Researcher: The target is an archaeal TIGR04076 family protein, with this sequence: MYKLILEVTQVPKKCAAGYKIGDKIVIEDPKIMLNESTNVCLYALSSLMPYLTPLSRELMKDDWMSNVTELSCQDPSDAVRFRVTRVKSTP

The starting design is a 90-residue minibinder: GLFSSAEDQYAAFEGLQALSQYYFMHGLSEEDIEKFLRSWFRNVGYAEFAEEVLRIFGPKELAEKLEKLKGSKSKYAAARELFEELLRRQ

This is the structural model for those sequences.
């Protein structure tokens, strides 16, 4: 299993959740690690949810999901953007 | 059909939602749409669903639909429209 670190890399001019660049949301499926995470915007979470399970898995280099390294909370012009880092969890 | 139970329909919808969100943010070639769907569904335990989606739509039709929807719909509305058509055509 992989821990997911979603780091804010871009914020819209008006972000209701108050995200700042460098803020993190840390996922250890099935949990959001509250002590390693900032507040979680409901609308960002809804956009991220379809990726949390597949990105938590062991992926081979050629698996297309390994290309998913940036996600956003919304369509297109002025969204919070997250860089996705996958860290192998220790036993 | 493959997409008859609520659980199966939810999985199919999630895959289309993931595809639409990524396409709207990054774009995808026809080849990458095919690879995206196979990868996503395999990694959530529904590998057969990718093949059925691709049988119904095909990667060229999906690319054309997504590009048209990107210009006129939100990503959630696009995913819903694709999902409703998937159910009609299965």
């Amino acid at each position: 299993m992989y821990k997911l670190i979603l780091e804010v890399t871009q914020v819209p001019k008006k972000c209701a959740a108050g995200y700042k660049i460098g803020d993190k949301i840390v996922i250890e499926d099935p949990k959001i690690m509250l002590n390693e995470s900032t507040n979680v915007c409901l609308y960002a979470l809804s956009s991220l949810m379809p990726y949390l399970t597949p990105l938590s898995r062991e992926l081979m280099k050629d698996d297309w999901m390994s290309n998913v390294t940036e996600l956003s909370c919304q369509d297109p012009s002025d969204a919070v953007r997250f860089r996705v880092t996958r860290v192998k969890s220790t036993p | 059909g493959l997409f008859s139970s609520a659980e199966d329909q939810y999985a199919a919808f999630e895959g289309l939602q993931a595809l639409s969100q990524y396409y709207f943010m990054h774009g995808l070639s026809e080849e990458d749409i095919e690879k995206f769907l196979r990868s996503w569904f395999r990694n959530v335990g529904y590998a057969e669903f990718a093949e059925e989606v691709l049988r119904i739509f095909g990667p060229k039709e999906l690319a054309e639909k997504l590009e048209k929807l990107k210009g006129s719909k939100s990503k959630y509305a696009a995913a819903r429209e694709l999902f409703e058509e998937l159910l009609r055509r299965q």

How does it sit?

Modeller: Every structure and outcome here is a prediction, with no binding measurement behind it. The binder's first helix lies across the target's Ser47, Pro50 and Tyr51 and reaches the strand from Glu70 to Ser72. Its second helix covers the target's Pro54, Asp63, Trp64 and Met65, while Lys75 in its fifth helix hydrogen-bonds to the backbone of target Cys73.

Researcher: The first round makes three substitutions in the binder, L28R, F36E and N43L. What happens?

Modeller: Leu28 rests on the target's Trp64, Phe36 on its Tyr51, Trp64 and Met65, and Asn43 touches its Pro54 and hydrogen-bonds to its Asp63. The variant ranks lower. Arg28 finds no stable partner, Glu36 gives up Met65, and Leu43 gains nonpolar contacts but loses the Asp63 bond. Putting charges on a hydrophobic patch may be the cost, though no substitution is isolated.

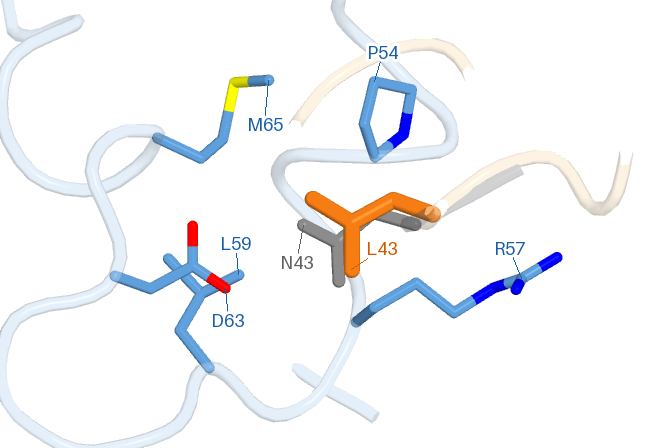
N43L near target Pro54, Arg57, Leu59, Asp63 and Met65, with the old side chain gray, the new one orange and the target blue. In every panel, a dashed line is a polar contact in that particular model; a bond that most other predictions lack is treated as absent in the text.

Researcher: What about Q17K, Y22F and Y76I?

Modeller: Gln17 lies against the target's Pro50 and Tyr22 against its Trp64 and Val68, while Tyr76 has no steady contact. The calculation strongly disfavors this combination. No reliable bound arrangement emerges, so contacts cannot tell us which change is responsible.

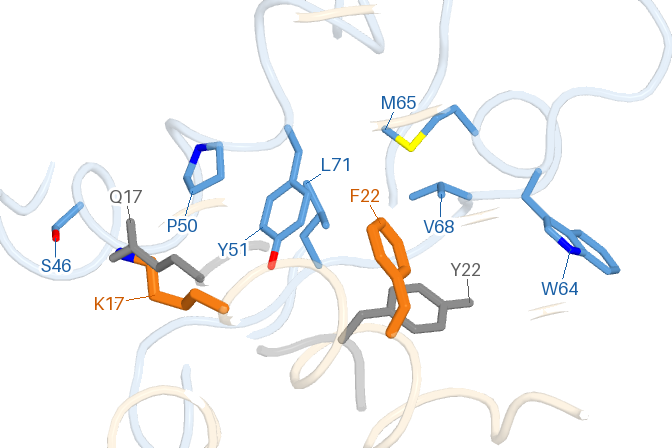
Y22F and Q17K with target Pro50, Tyr51, Trp64 and Val68.

Researcher: And V44D alone?

Modeller: Valine, in the second helix, sits on the target's Thr53 and Pro54. Replacing it is predicted to weaken binding greatly. Aspartate leaves both and only grazes target Arg57. A carboxylate is costly to take out of water, and this spot probably offers little in return.

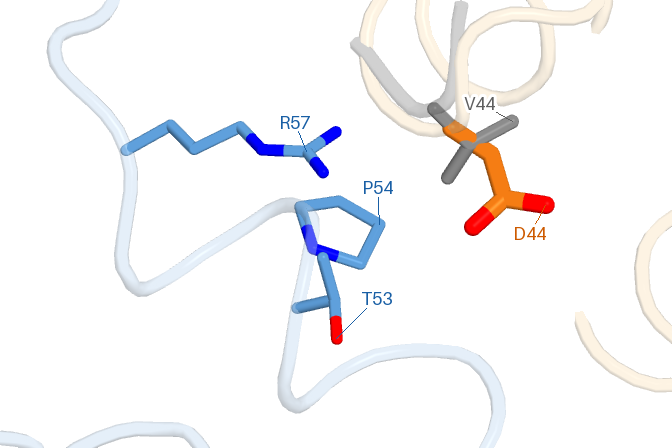
V44D beside target Thr53, Pro54 and Arg57.

Researcher: What does D32E do?

Modeller: Asp32 touches and hydrogen-bonds to the target's Trp64. The variant ranks about level with the starting design. The longer glutamate hardly reaches Trp64, suggesting that this hydrogen bond contributes little.

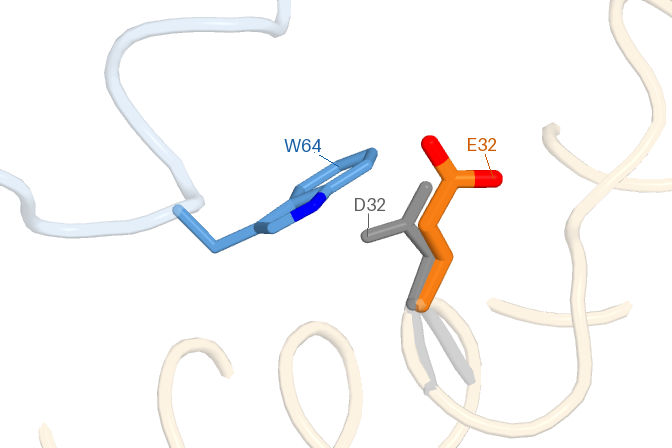
D32E beside target Trp64.

Researcher: And K35E, a turn further along?

Modeller: Lys35 also leans on the target's Trp64. Reversing its charge is predicted to strengthen binding, and this becomes the working design. Glutamate touches the same ring, so the contacts do not explain the gain.

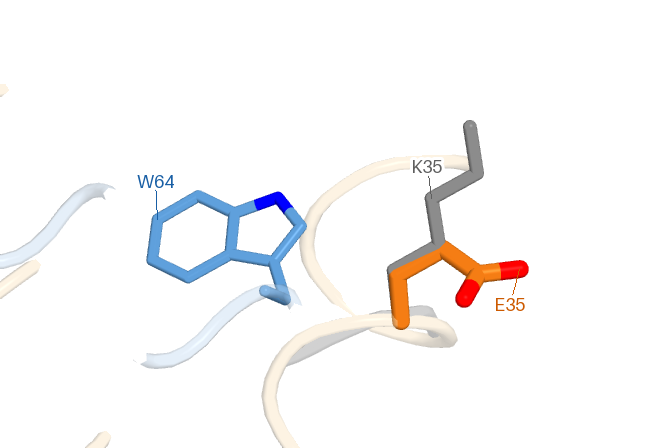
K35E next to target Trp64.

Researcher: How does K75R compare with that?

Modeller: Lys75 now hydrogen-bonds to the target's Ser72 and Cys73 backbone. Arginine leaves the ranking essentially unchanged and is not kept. It bonds to target Ser72 and Gln74, apparently exchanging one set of polar contacts for an equivalent one.

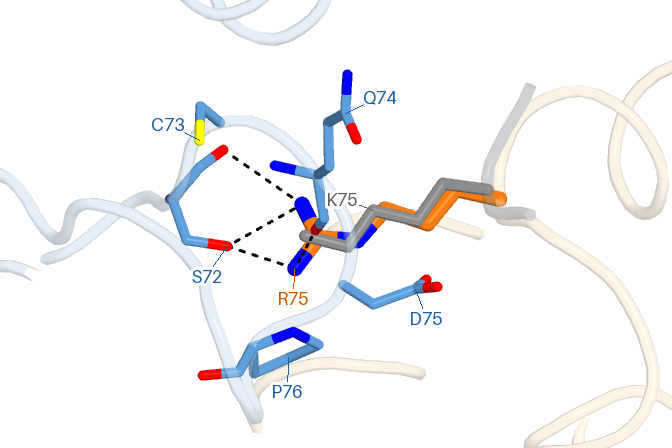
K75R along target Ser72 to Pro76.

Researcher: Next come Q17N, E35P and V44L together.

Modeller: Gln17, Glu35 and Val44 touch the target's Pro50, Trp64 and Pro54, respectively. The result is a poorer predicted binder. Leu44 covers Thr53 and Pro54 and Pro35 still meets Trp64, but the shorter Asn17 only brushes the target. Proline also lacks the backbone NH a helix needs, so either lost reach or helix strain could contribute.

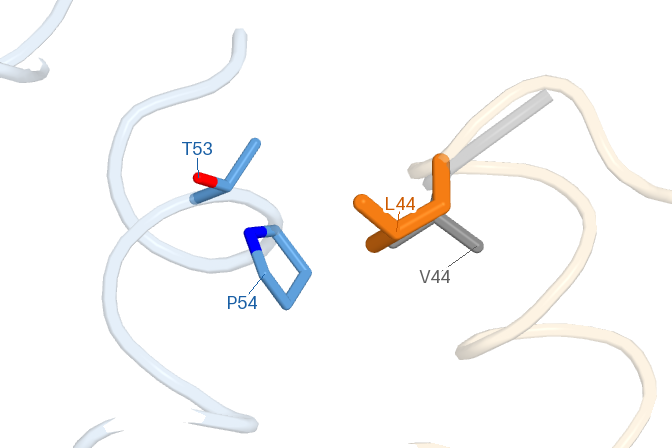
V44L against target Thr53 and Pro54.

Researcher: What of D32G, E35L and Y76I?

Modeller: Asp32 and Glu35 flank the target's Trp64, and Tyr76 skims its Gln74. Together the changes rank lower. Leu35 keeps its contact, Gly32 nearly loses Trp64, and Ile76 just grazes target Ser46. Glycine may loosen the second helix, but the three effects cannot be separated.

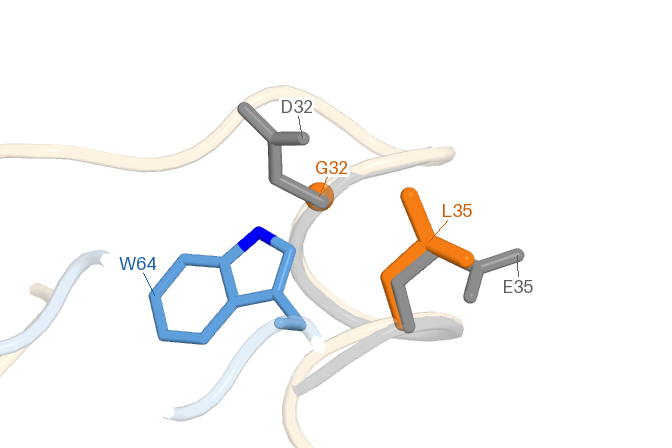
E35L and D32G around target Trp64.

Researcher: Suppose Y22L is the only substitution.

Modeller: Tyr22, in the first helix, spans the target's Trp64 and Val68. Leucine makes a much poorer predicted binder. It touches target Tyr51 and Trp64 but misses Val68, and binder Met25, His26 and Ser39 each lose a contact. A broad, flat ring seems to fill this space in a way a branched chain cannot.

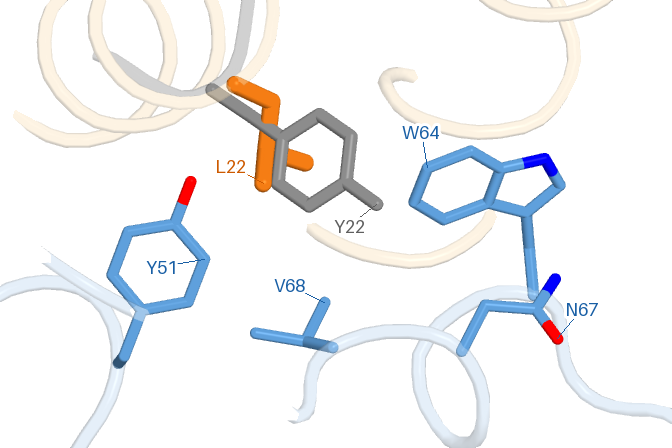
Y22L among target Tyr51, Trp64, Asn67 and Val68.

Researcher: How about K75N?

Modeller: The lysine bonds to the target's Ser72 and Cys73. The calculation favors asparagine, which joins Glu35 in the working design. Asn75 keeps the Cys73 backbone bond, adds one to target Ser47, and engages target Gln74 through packing and a backbone bond. Binder Gln17 and Gln21 gain bonds to Gln74 and Ser47, respectively. A compact amide, able to donate and accept hydrogen bonds, probably lets this network close up.

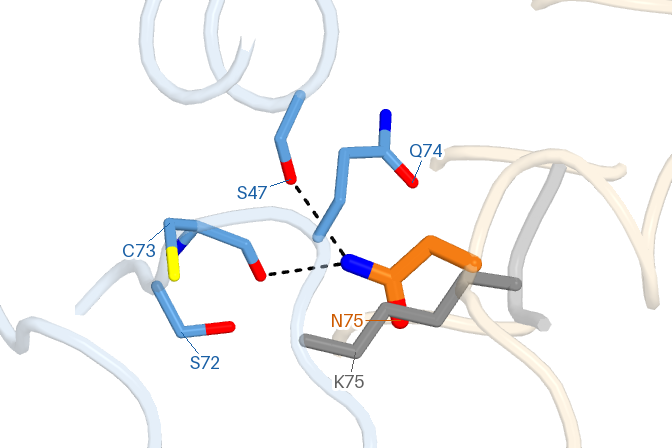
K75N with target Ser47, Ser72, Cys73 and Gln74.

Researcher: What follows from Y22F, G71A and S74D?

Modeller: Tyr22 covers the target's Trp64 and Val68. In a binder loop, Gly71 skims target Pro76 and Ser74 touches target Gln74. Predicted binding stays about the same, so none is adopted. Phe22 keeps both partners, suggesting that the ring matters more than the hydroxyl. Ala71 has no lasting contact and Asp74 adds target Asp75, while several nearby hydrogen bonds disappear.

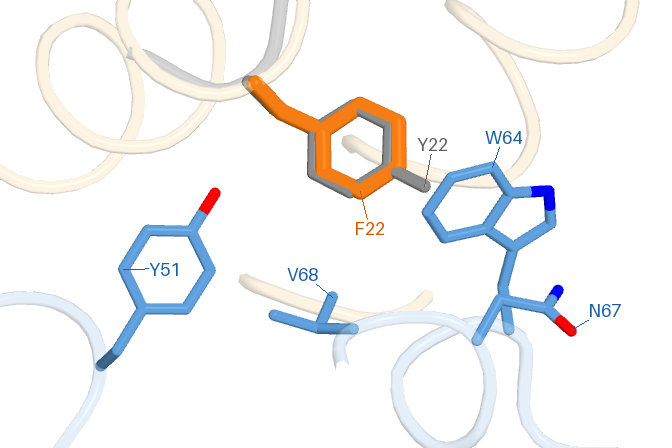
Y22F among target Tyr51, Trp64, Asn67 and Val68.

Researcher: And A18W?

Modeller: Ala18, in the first helix, sits against the target's Tyr51 and hydrogen-bonds to it through the backbone. With tryptophan the design ranks far lower. The complex cannot be modelled with confidence, plausibly because an indole will not fit where a methyl group did.

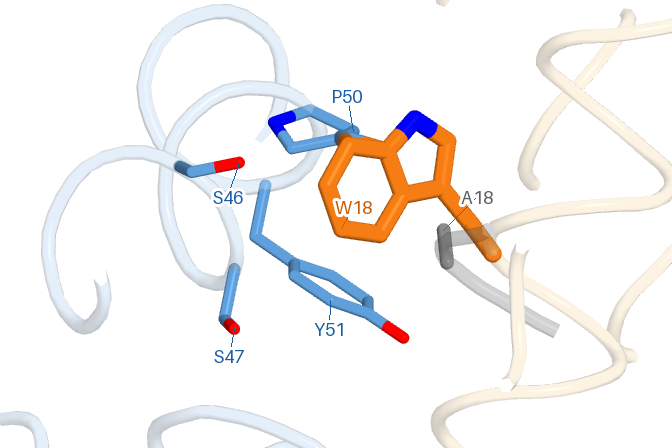
A18W near target Ser46, Ser47, Pro50 and Tyr51.

Researcher: What if A18R comes with L28V and E35Q?

Modeller: Ala18 meets the target's Tyr51, and Leu28 and Glu35 its Trp64. This set is predicted to weaken binding sharply, and the binder's placement becomes uncertain. Crowding by arginine would fit the tryptophan result, although the other substitutions may contribute.

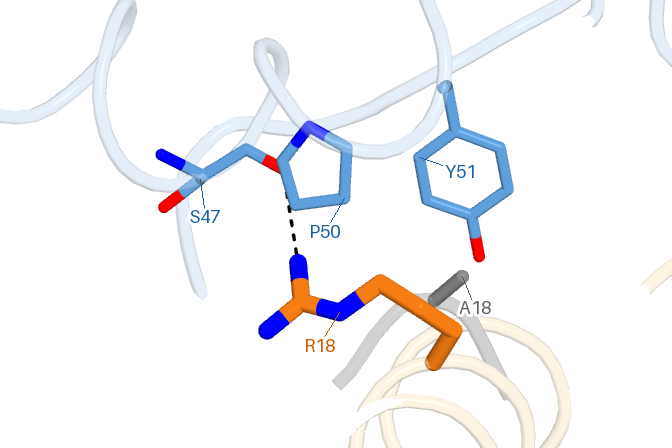
A18R near target Ser47, Pro50 and Tyr51.

Researcher: Does Q21M change anything?

Modeller: Gln21 hydrogen-bonds to the target's Ser47 and Ser72. The calculation has no real preference, and glutamine stays. Methionine lies against target Tyr51, Leu71 and Ser72, so nonpolar packing appears to make up for the lost bonds.

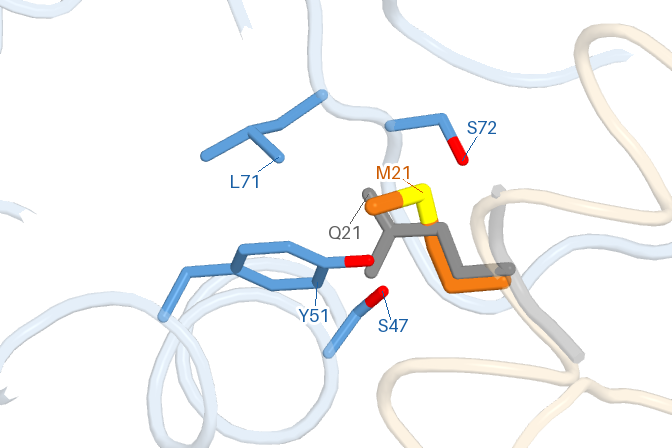
Q21M with target Ser47, Tyr51, Leu71 and Ser72.

Researcher: And K73R?

Modeller: Lys73, in a binder loop, makes only glancing contact with the target's Pro76. The variant ranks about the same and is set aside. Arginine is equally peripheral and carries the same charge, which likely explains the tie.

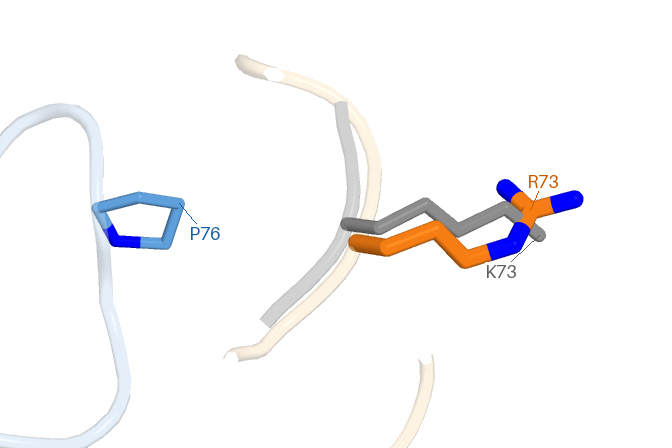
K73R near target Pro76.

Researcher: How does A18Q fare?

Modeller: Again the starting point is alanine against the target's Tyr51. Glutamine is heavily disfavored by the calculation, with no dependable docked structure. Aromatic, charged and neutral polar replacements have now all behaved alike, pointing to size as the common problem.

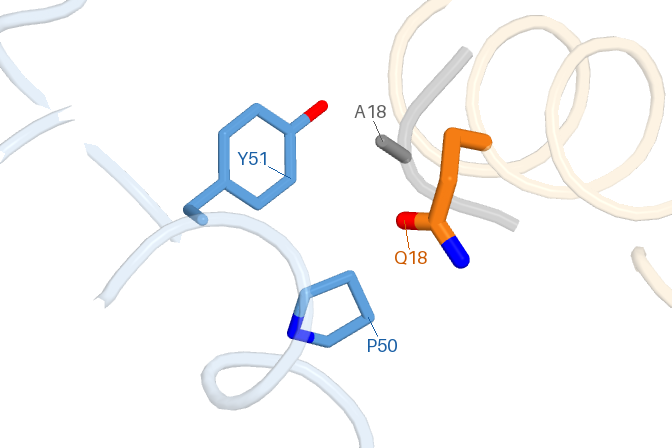
A18Q beside target Pro50 and Tyr51.

Researcher: What about Q21S?

Modeller: Gln21 bridges the target's Ser47 and Ser72. Shortening it gives a poorer predicted binder. Serine retains a bond to Ser47 but no longer reaches Ser72. Since methionine is tolerated, length seems more important here than polarity.

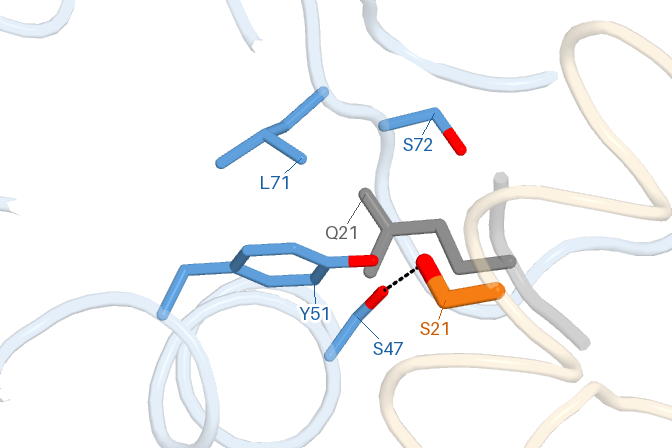
Q21S with target Ser47, Tyr51, Leu71 and Ser72.

Researcher: The next round combines E35L, W40Y and A47E.

Modeller: Glu35 touches the target's Trp64. Trp40 rests on its Pro50 and Met65 and bonds to the Pro50 backbone, while Ala47, in the third helix, has no regular partner. The trio ranks higher and is carried into the working design. Tyr40 preserves those interactions and adds target Pro54, binder Val44 regains target Thr53, Leu35 stays on Trp64, and Glu47 makes no steady contact. Better nonpolar packing is a plausible reason, but no single substitution can take the credit.

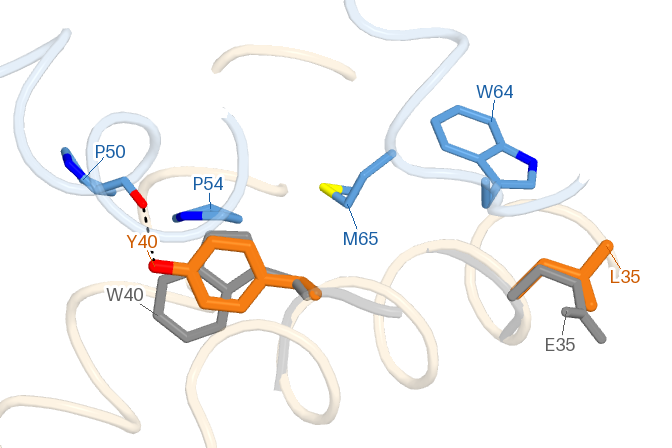
W40Y and E35L with target Pro50, Pro54, Trp64 and Met65.

Researcher: And N75S?

Modeller: Asn75 links the target's Ser47, Cys73 and Gln74. Serine is predicted to weaken binding, so asparagine remains. Ser75 bonds only to the Gln74 backbone, and binder Gln17 and Gln21 each lose a hydrogen bond. It is probably too short to support the network.

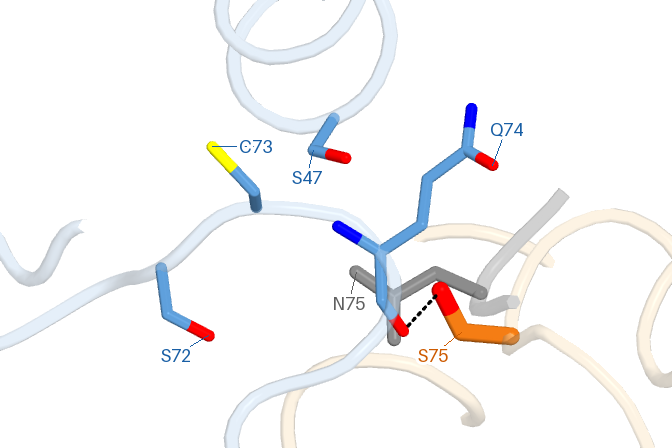
N75S with target Ser47, Ser72, Cys73 and Gln74.

Researcher: Which design comes out best overall?

Modeller: The one carrying K35L, W40Y, A47E and K75N relative to the start. It ranks far higher than the starting design, and its predicted interface is confident. Its sequence is: GLFSSAEDQYAAFEGLQALSQYYFMHGLSEEDIELFLRSYFRNVGYEEFAEEVLRIFGPKELAEKLEKLKGSKSNYAAARELFEELLRRQ

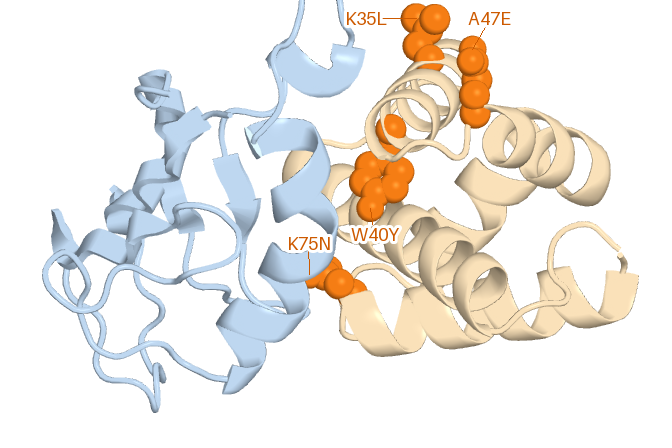
The final complex, with the target pale blue, the binder pale orange and side chains that differ from the start as orange spheres.

Researcher: So what does this target want from a binder?

Modeller: The predictions favor nonpolar cover for the target's Pro50, Tyr51, Pro54, Trp64 and Met65. On the binder, that means tiny alanine at 18, an aromatic ring at 22 and a hydrophobic residue such as valine at 44. The best design completes this surface with Leu28, Leu35, Phe36 and Tyr40, though those choices are not tested singly.

Around the target's Ser47 and Ser72 to Gln74, the predictions favor asparagine at binder position 75 and a long side chain, glutamine or methionine, at 21. Binder Ser39, Arg42 and Asn43 supply polar partners for target Asp63, while conservative changes at binder positions 32 and 73 matter little.

The calculation argues against bulk at binder position 18, leucine at 22, aspartate at 44 and serine at 21 or 75. More tentatively, it discourages charges at 28 and 36, and glycine or proline in the second helix.